# Mutating a nanobody against enamine/imine deaminase

The target, enamine/imine deaminase: MPTAVSTTGAPAAVGPYSQGVSTGDEPGSLIFVSGQVPLDPSTGTLVDGDVAAQAQRVLTNVGAVLEAAGLGYGDVVKTTVLLADIADFAAVNEVYARFFTGPVLPARAAFAVAALPLGARVEIEAVAQRP

The starting nanobody: DVQLQASGGGSVQAGGSLRLSCVASQNLDRFHFLGWYRQVPGSQRERVALIADDDTFYAGSVEGRFTISRDNAKNSIYLQMNNLKPEDSAVYYCRAMPNRVYWGQGTQVTVSS

Computed backbone of the complex, before any changes:
């Protein structure tokens, strides 16, 4: 049975979604991490700074949901990187590489969208697998 | 891979203070999540304090009394525990998440009334 993953270490869900969903507790079960925007989890507001600062915040928020499920960045098998502007890809990718280090890197899609919530410049969702 | 060595536990009367230390076997540069958990026999480990990159979080039961910190030069994480209460008695564990979760061995804290 799917169960919600919830933590105060990531921005609260402000709509009809969970911060994360776990498909089970056994090895091979998946954890779906909702797309994270660069919000401060304590205030719910967009962080100050450039797109690299936003990417850092996003990936910390992803990690908080993973941590609540007992997992780490090394358990992530898929990411989707949504950009407000494709020109930001290199800067976001530099930050991303500091969190996903291997030995097996997640499968990834990265692309620009018409707009992101709250004027965010980057949003990242992830799927992890229990070892 | 990563070894975490926790220390600093002991016995103290209610109202007292202790400082727990946890030394990692490697530098903390890529340790995004560093925390302290505690466990009483028969219960699950509960999170007491967490550093998540630039953020800190505390369990409500310890907020205002405990402070987590890190010293990257010493590869160390600390938990300063003030105004201790008997209900703080537990085995305390440090936990780190660079790419995977690692746990230290426990250190016993006993608070007598």
């Amino acid at each position: 049975m799917p169960t919600a993953v919830s933590t105060t270490g990531a921005p609260a869900a402000v709509g009809p979604y969970s911060q994360g969903v776990s498909t089970g507790d056994e090895p091979g079960s998946l954890i779906f991490v909702s797309g994270q925007v660069p919000l401060d989890p304590s205030t719910g507001t967009l962080v100050d700074g450039d797109v690299a600062a936003q990417a850092q915040r996003v990936l910390t928020n992803v990690g908080a949901v993973l941590e609540a499920a007992g997992l780490g960045y090394g358990d992530v098998v898929k990411t989707t990187v949504l950009l407000a502007d494709i020109a930001d890809f290199a800067a976001v990718n530099e930050v991303y590489a500091r969190f996903f280090t291997g030995p097996v890197l997640p499968a990834r899609a990265a692309f620009a969208v018409a707009a992101l919530p709250l004027g965010a410049r980057v949003e990242i969702e992830a799927v992890a697998q229990r070892p | 891979d990563v070894q975490l060595q926790a220390s600093g536990g002991g016995s103290v009367q209610a109202g007292g203070s202790l400082r727990l230390s946890c030394v990692a076997s490697q530098n903390l540069d890529r340790f995004h999540f560093l925390g302290w958990y505690r466990q009483v026999p028969g219960s699950q480990r509960e999170r007491v304090a967490l550093i998540a990159d630039d953020d800190t979080f505390y369990a409500g039961s310890v907020e205002g009394r405990f402070t987590i910190s890190r010293d990257n030069a010493k590869n160390s994480i600390y938990l300063q525990m003030n105004n201790l209460k008997p209900e703080d008695s537990a085995v305390y564990y440090c936990r780190a998440m660079p790419n995977r979760v690692y746990w230290g061995q426990g250190t016993q804290v006993t608070v007598s009334s």

Both chains are numbered sequentially, without an antibody numbering scheme. Nothing was tested at the bench: all structures and effects on binding were computed.

The site centered on a target helix bearing Arg57, Thr60, Gly63, Ala64 and Glu67, and on the adjoining stretch from Leu71 to Gly74. The nanobody's CDR1 lay against the helix and Tyr73, CDR2 reached Arg57, Thr60 and Gly9, and CDR3 followed the adjoining stretch. Binder Tyr37, Arg47 and Arg95 converged on target Glu67. Each variant was built from and compared with the current lead, initially this starting design.

## p.Arg30Ser/p.Phe33Ile

One would expect the p.Arg30Ser/p.Phe33Ile variant to bind much more weakly than the current lead. In CDR1, Arg30 had hydrogen-bonded to the backbone of target Arg98, while Phe33 had covered target Gly63, Ala64, Glu67 and Tyr73. The variant could not be placed reliably and was dropped. Serine may lack the reach, or isoleucine the broad, flat face.

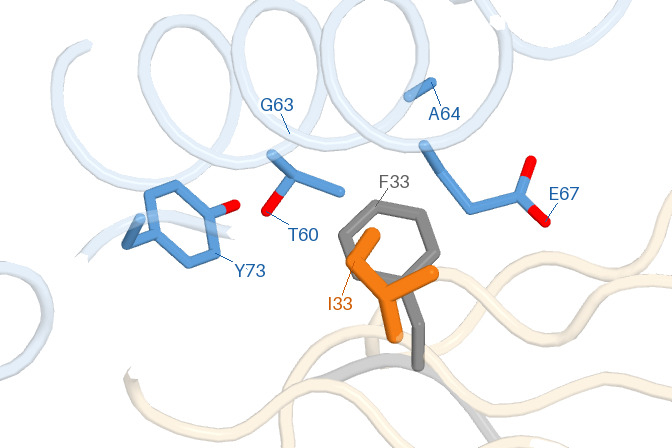
Binder p.Phe33Ile near target Gly63, Ala64, Glu67 and Tyr73, with the old side chain gray, the new one orange and target residues blue. Throughout, dashed lines are the polar contacts of just the one model drawn; the discussion ignores those that don't recur across predictions.

## p.His32Leu/p.Asp55Gln

Introduced into the current lead, p.His32Leu/p.Asp55Gln produced a predicted loss in binding. In CDR1, Leu32 kept histidine's contact with target Phe99 but lost Tyr73. In CDR2, Gln55 traded a salt bridge to target Arg57 for hydrogen bonds to Asp40, Ser42 and Arg57. Binder Asp53 also let go of target Thr60. New contacts by binder Phe33, Phe57 and Met97 apparently did not compensate, and the lead stood.

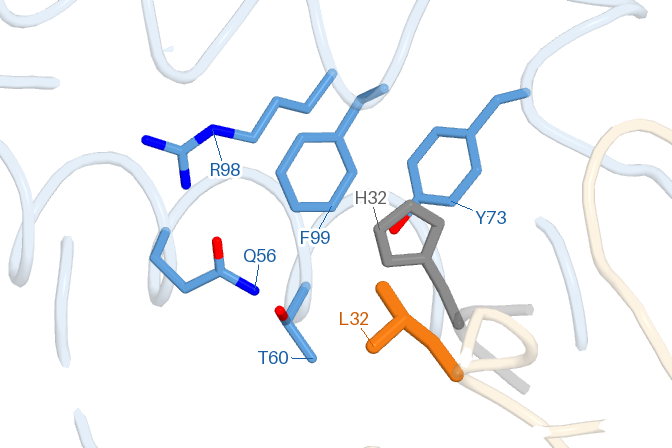
Binder p.His32Leu near target Thr60, Tyr73 and Phe99.

## p.Met97Tyr/p.Arg100Gln

With p.Met97Tyr/p.Arg100Gln in CDR3, the binder was predicted to bind far less avidly. Met97 had rested against target Gly72 and Tyr73, whereas Arg100 had no lasting contact. No dependable binding arrangement emerged, so neither mutation was kept. A rigid ring may fit poorly where flexible methionine lay, although losing the arginine could also have mattered.

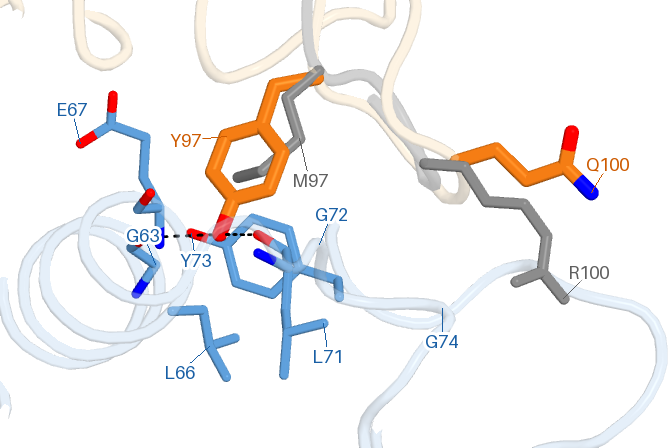
Binder p.Met97Tyr/p.Arg100Gln with target Leu71, Gly72, Tyr73 and Gly74.

## p.Leu50Ile/p.Asp53Pro

The p.Leu50Ile/p.Asp53Pro variant was expected to bind much more weakly. In CDR2, Leu50 had only grazed target Glu67, while Asp53 had touched and hydrogen-bonded to target Thr60. Proline cannot make that side-chain bond and restricts the backbone, while isoleucine branches closer to the main chain. Either might have disturbed the loop; the variant's position was uncertain, and it was discarded.

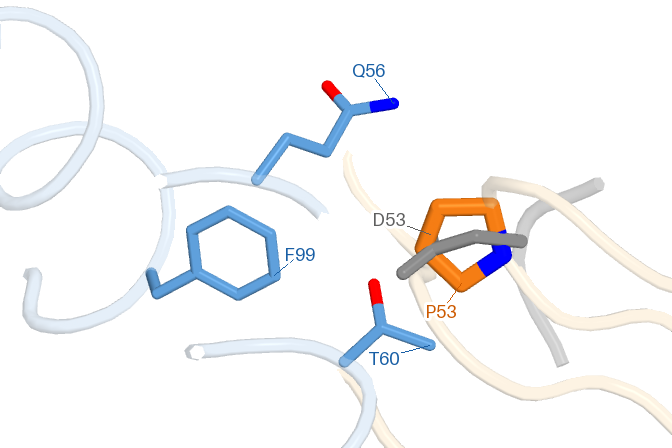
Binder p.Asp53Pro near target Gln56, Thr60 and Phe99.

## p.Phe33His/p.Met97Lys

The p.Phe33His/p.Met97Lys pair produced a large computed loss in binding. Both original binder residues had offered nonpolar surface to the region around target Tyr73. Polar histidine and charged lysine may be costly to bury there, though the model gave no trustworthy complex in which to check. The lead was unchanged.

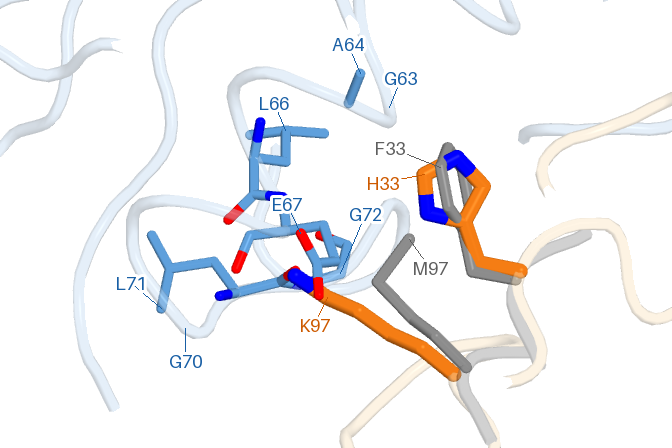
Binder p.Phe33His/p.Met97Lys, overlaid on the earlier design's pose, with target Gly63, Ala64, Glu67 and Leu71.

## p.Asp55Asn/p.Phe57Leu

With p.Asp55Asn/p.Phe57Leu, the binder was predicted to hold the target far less avidly. These CDR2 mutations removed the charge paired with target Arg57 and the ring lying against target Gly9. Weakening both contacts together may have unsettled this edge of the interface. The variant had no reliable placement and was not kept.

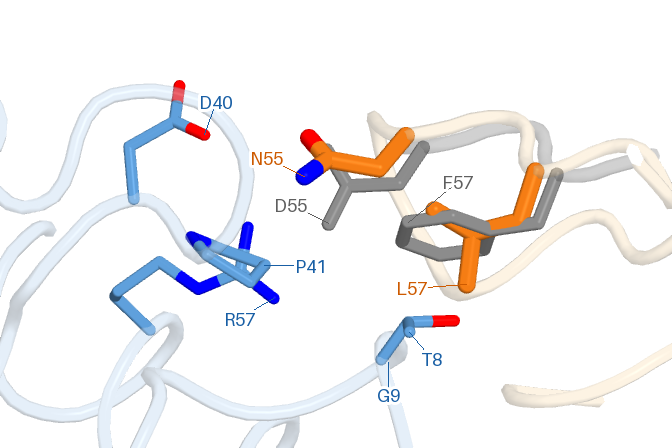
Binder p.Asp55Asn/p.Phe57Leu with target Gly9, Asp40, Pro41 and Arg57.

## p.Leu50Arg/p.Phe57Ile

One would expect p.Leu50Arg/p.Phe57Ile to bind about as tightly as the current lead. Binder Arg50 reached target Glu67 and formed a salt bridge, but Glu67 lost its hydrogen bond from binder Tyr37 and its packing with binder Arg95. Binder Ile57 scarcely reached target Gly9. Gains and losses seemed to cancel, perhaps because the glutamate was already well supplied with partners. The lead stayed.

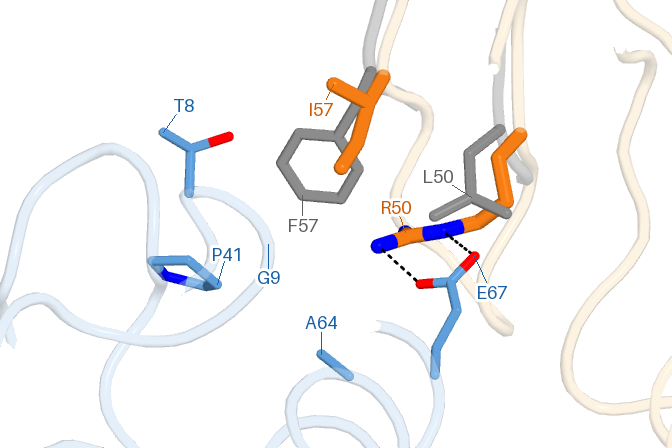
Binder p.Leu50Arg/p.Phe57Ile with target Thr8, Gly9, Ala64 and Glu67.

## p.Phe33Thr/p.Met97Val

Introducing p.Phe33Thr/p.Met97Val produced a steep drop in predicted binding. Both binder side chains became shorter and beta-branched, and probably could not span the surface from the target helix to Gly72 and Tyr73. The modelled complex was too uncertain to confirm this, and the pair was set aside.

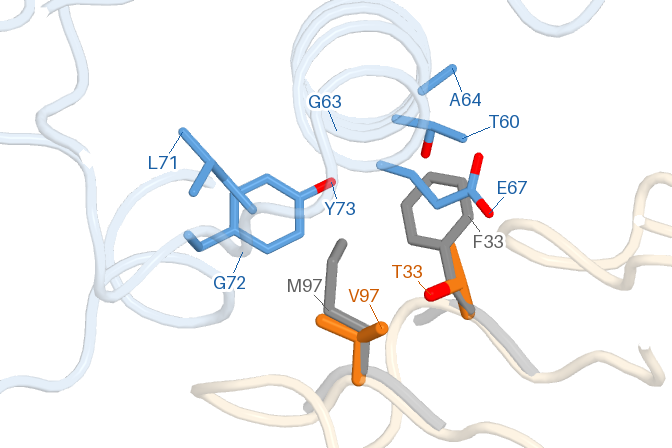
Binder p.Phe33Thr/p.Met97Val, overlaid on the earlier design's pose, with target Gly63, Glu67, Gly72 and Tyr73.

## p.Phe33Tyr/p.Asp53Asn

With p.Phe33Tyr/p.Asp53Asn, the modelled binder held the target far less avidly. Tyrosine added a hydroxyl to the ring lying against the target helix, and asparagine neutralized the binder residue bonded to target Thr60. The hydroxyl may have lacked room, but without a credible complex the two effects could not be separated. Neither mutation was retained.

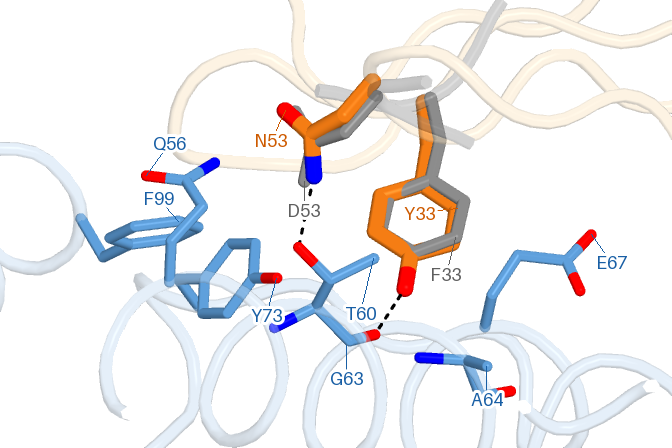
Binder p.Phe33Tyr/p.Asp53Asn with target Thr60, Gly63, Ala64 and Tyr73.

## p.His32Leu/p.Pro98Gly

The p.His32Leu/p.Pro98Gly variant was expected to bind more tightly and became the current lead. Binder Leu32 lay against target Thr60 and Tyr73, where histidine had met Tyr73 and Phe99. In CDR3, Pro98 had only brushed target Tyr73, but Gly98 formed a backbone-to-backbone hydrogen bond with it. Glycine offers flexibility and an amide hydrogen that proline lacks, which may have let the loop settle closer.

Binder Met97 also gained target Gly63 and Leu71, and binder Arg95 bonded to the Glu67 backbone, while binder Asp53 lost Thr60. Leu32 had earlier appeared in a variant predicted to be weaker, so its effect may depend on its partner.

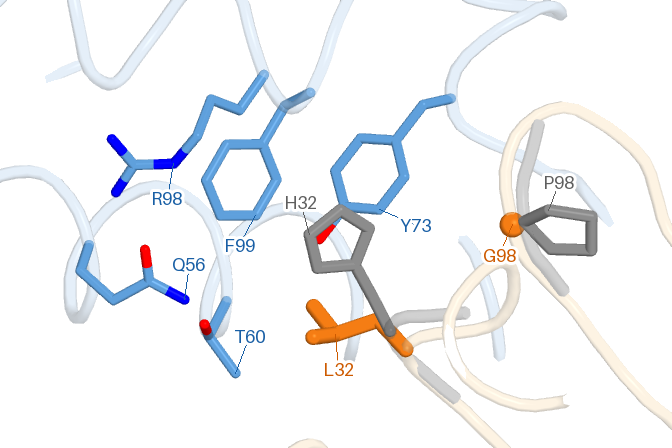
Binder p.His32Leu/p.Pro98Gly with target Thr60, Tyr73 and Phe99.

## p.Leu50Ile/p.Val101Ser

Introduced into the new lead, p.Leu50Ile/p.Val101Ser produced a large predicted loss in binding. Binder Leu50 now rested against target Glu67, and CDR3 Val101 against target Leu71. Small, polar serine would cover that leucine poorly, although Ile50 had also featured in an earlier steep decline. The variant could not be positioned with confidence and was dropped.

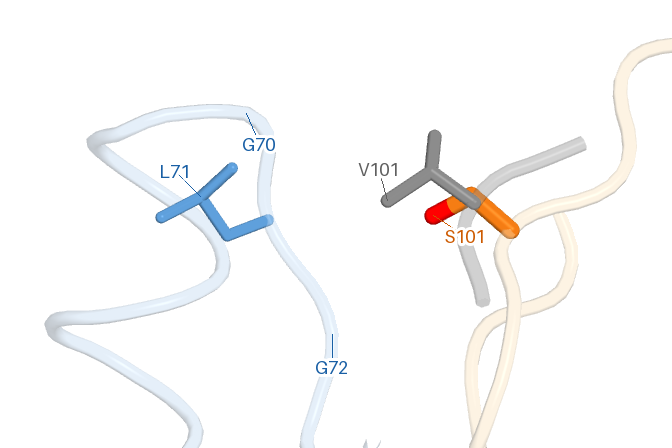
Binder p.Val101Ser near target Gly70, Leu71 and Gly72.

## p.Asp55Gln/p.Arg100Asn

With p.Asp55Gln/p.Arg100Asn, the binder was predicted to bind more avidly, and this variant became the current lead. Binder Gln55 gave up the salt bridge to target Arg57 but hydrogen-bonded to Asp40, Ser42 and Arg57 and touched Pro41. Its longer, neutral amide can both donate and accept hydrogen bonds, which plausibly suits this mixed-charge patch. Binder Arg100 had skimmed target Gly72; Asn100 made no persistent contact.

Leu32 and Gln55 together had been predicted to weaken the starting design, so the accompanying Gly98 or Asn100 probably mattered.

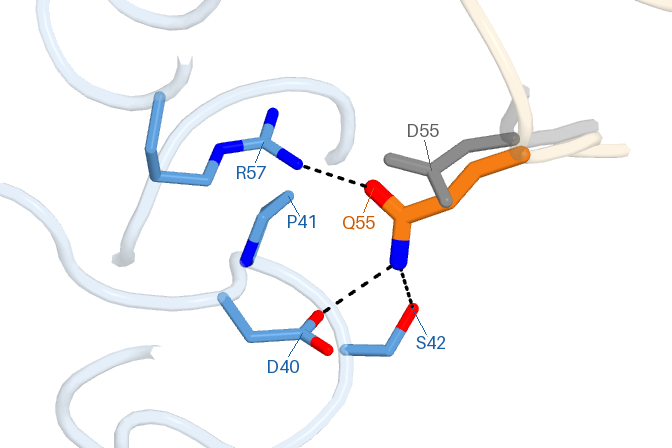
Binder p.Asp55Gln with target Asp40, Pro41, Ser42 and Arg57.

## p.Phe33Asp/p.Val101Pro

One would expect p.Phe33Asp/p.Val101Pro to bind much more weakly than the current lead. Binder Phe33 had by now spread over target Thr60 as well. Aspartate replaced this ring with a negative charge near target Glu67, while proline may have distorted CDR3 beside target Leu71. No convincing complex was obtained, and the lead stood.

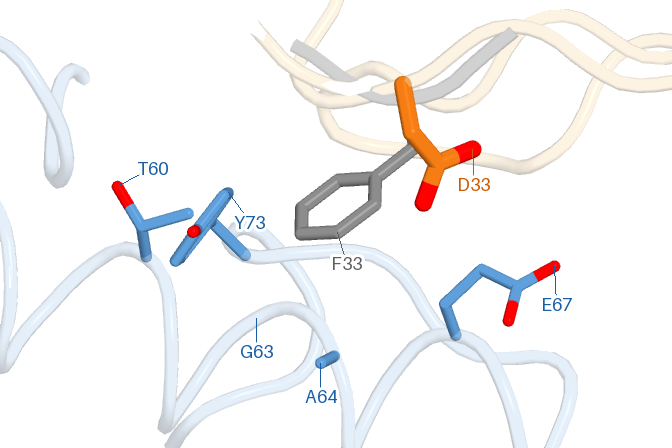
Binder p.Phe33Asp, overlaid on the earlier design's pose, with target Thr60, Ala64, Glu67 and Tyr73.

## p.Leu32His/p.Met97Phe

The p.Leu32His/p.Met97Phe pair produced a sharp fall in computed binding. Binder Leu32 had contacted target Thr60, Tyr73 and Phe99, and binder Met97 had fitted among Gly63, Glu67, Leu71, Gly72 and Tyr73. Because histidine had been accommodated in the starting design, the stiff ring at 97 was the likelier culprit, though it was not tested alone. The variant's placement was unreliable, and it was discarded.

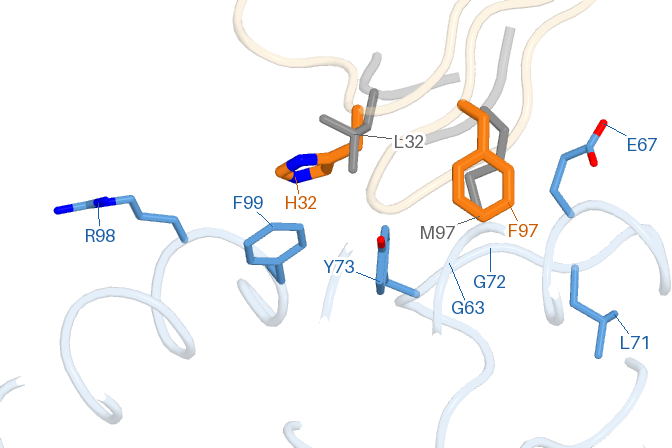
Binder p.Leu32His/p.Met97Phe with target Glu67, Leu71, Tyr73 and Phe99.

## p.Leu32Phe/p.Asn99Gln

With p.Leu32Phe/p.Asn99Gln, the binder was predicted to bind much as before. Binder Phe32 kept target Tyr73 and Phe99 but lost Thr60. In CDR3, Gln99 kept the main-chain bond to target Gly74 and lost the one to Tyr73, while its side-chain bonds moved from the backbone of target Gly74 and Gly102 to that of Phe99 and Thr101. These exchanges seemed roughly even, and the lead was retained.

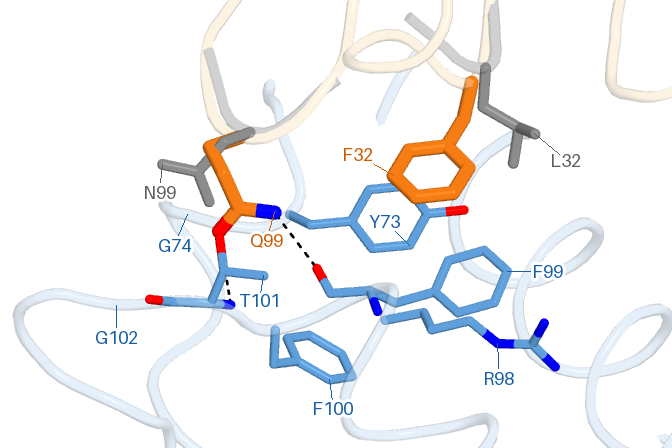
Binder p.Leu32Phe/p.Asn99Gln with target Tyr73, Gly74, Phe99 and Thr101.

## p.Arg95Lys/p.Asn99Met

The p.Arg95Lys/p.Asn99Met variant was expected to bind more tightly and became the current lead. In CDR3, Lys95 preserved arginine's salt bridge, packing and backbone hydrogen bond with target Glu67. Binder Met99 kept the main-chain bond to target Gly74 and replaced asparagine's other hydrogen bonds with packing against target Tyr73, Gly74 and Thr101. That added nonpolar cover may explain the gain, although a contribution from lysine could not be excluded.

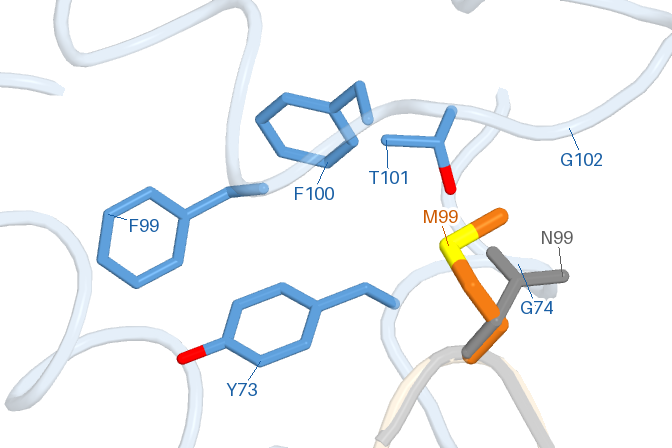
Binder p.Asn99Met with target Tyr73, Gly74, Thr101 and Gly102.

## The resulting design

The best design carried p.His32Leu/p.Asp55Gln/p.Arg95Lys/p.Pro98Gly/p.Asn99Met/p.Arg100Asn. It was predicted to bind far better than the starting nanobody, with a confidently modelled interface.

Its sequence: DVQLQASGGGSVQAGGSLRLSCVASQNLDRFLFLGWYRQVPGSQRERVALIADDQTFYAGSVEGRFTISRDNAKNSIYLQMNNLKPEDSAVYYCKAMGMNVYWGQGTQVTVSS

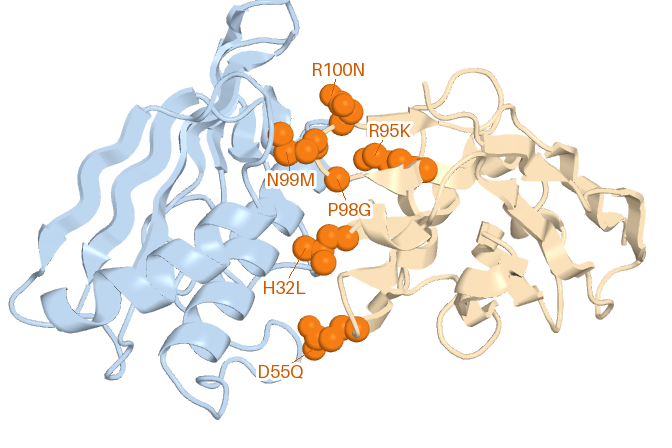
The whole final complex, with the target pale blue, the binder pale orange and side chains that differ from the start as orange spheres.

## What this target wants from a binder

The predictions favored a nonpolar core of binder Phe33 and flexible Met97 over the target helix and Leu71 to Tyr73, flanked by hydrophobic Leu32 and Val101. Target Glu67 was served by positive charges at binder positions 47 and 95, a hydrogen bond from Tyr37 and contact with Leu50. A further arginine at 50, paired with Ile57, brought no predicted gain.

In CDR3, the models favored glycine at 98, allowing a backbone bond to target Tyr73, and methionine at 99, lying over Tyr73, Gly74 and Thr101. In CDR2, they favored Gln55 against target Asp40, Ser42 and Arg57 once the other mutations were present, with Phe57 covering target Thr8, Gly9 and Pro41.

The predictions argued most strongly against replacing binder Phe33 or Met97, whether with smaller, charged or other aromatic residues. Variants containing Ile50, or altering binder Arg30, Asp53 or Val101, also fared badly. Because every mutation came with a partner, these warnings apply most firmly to the combinations tried.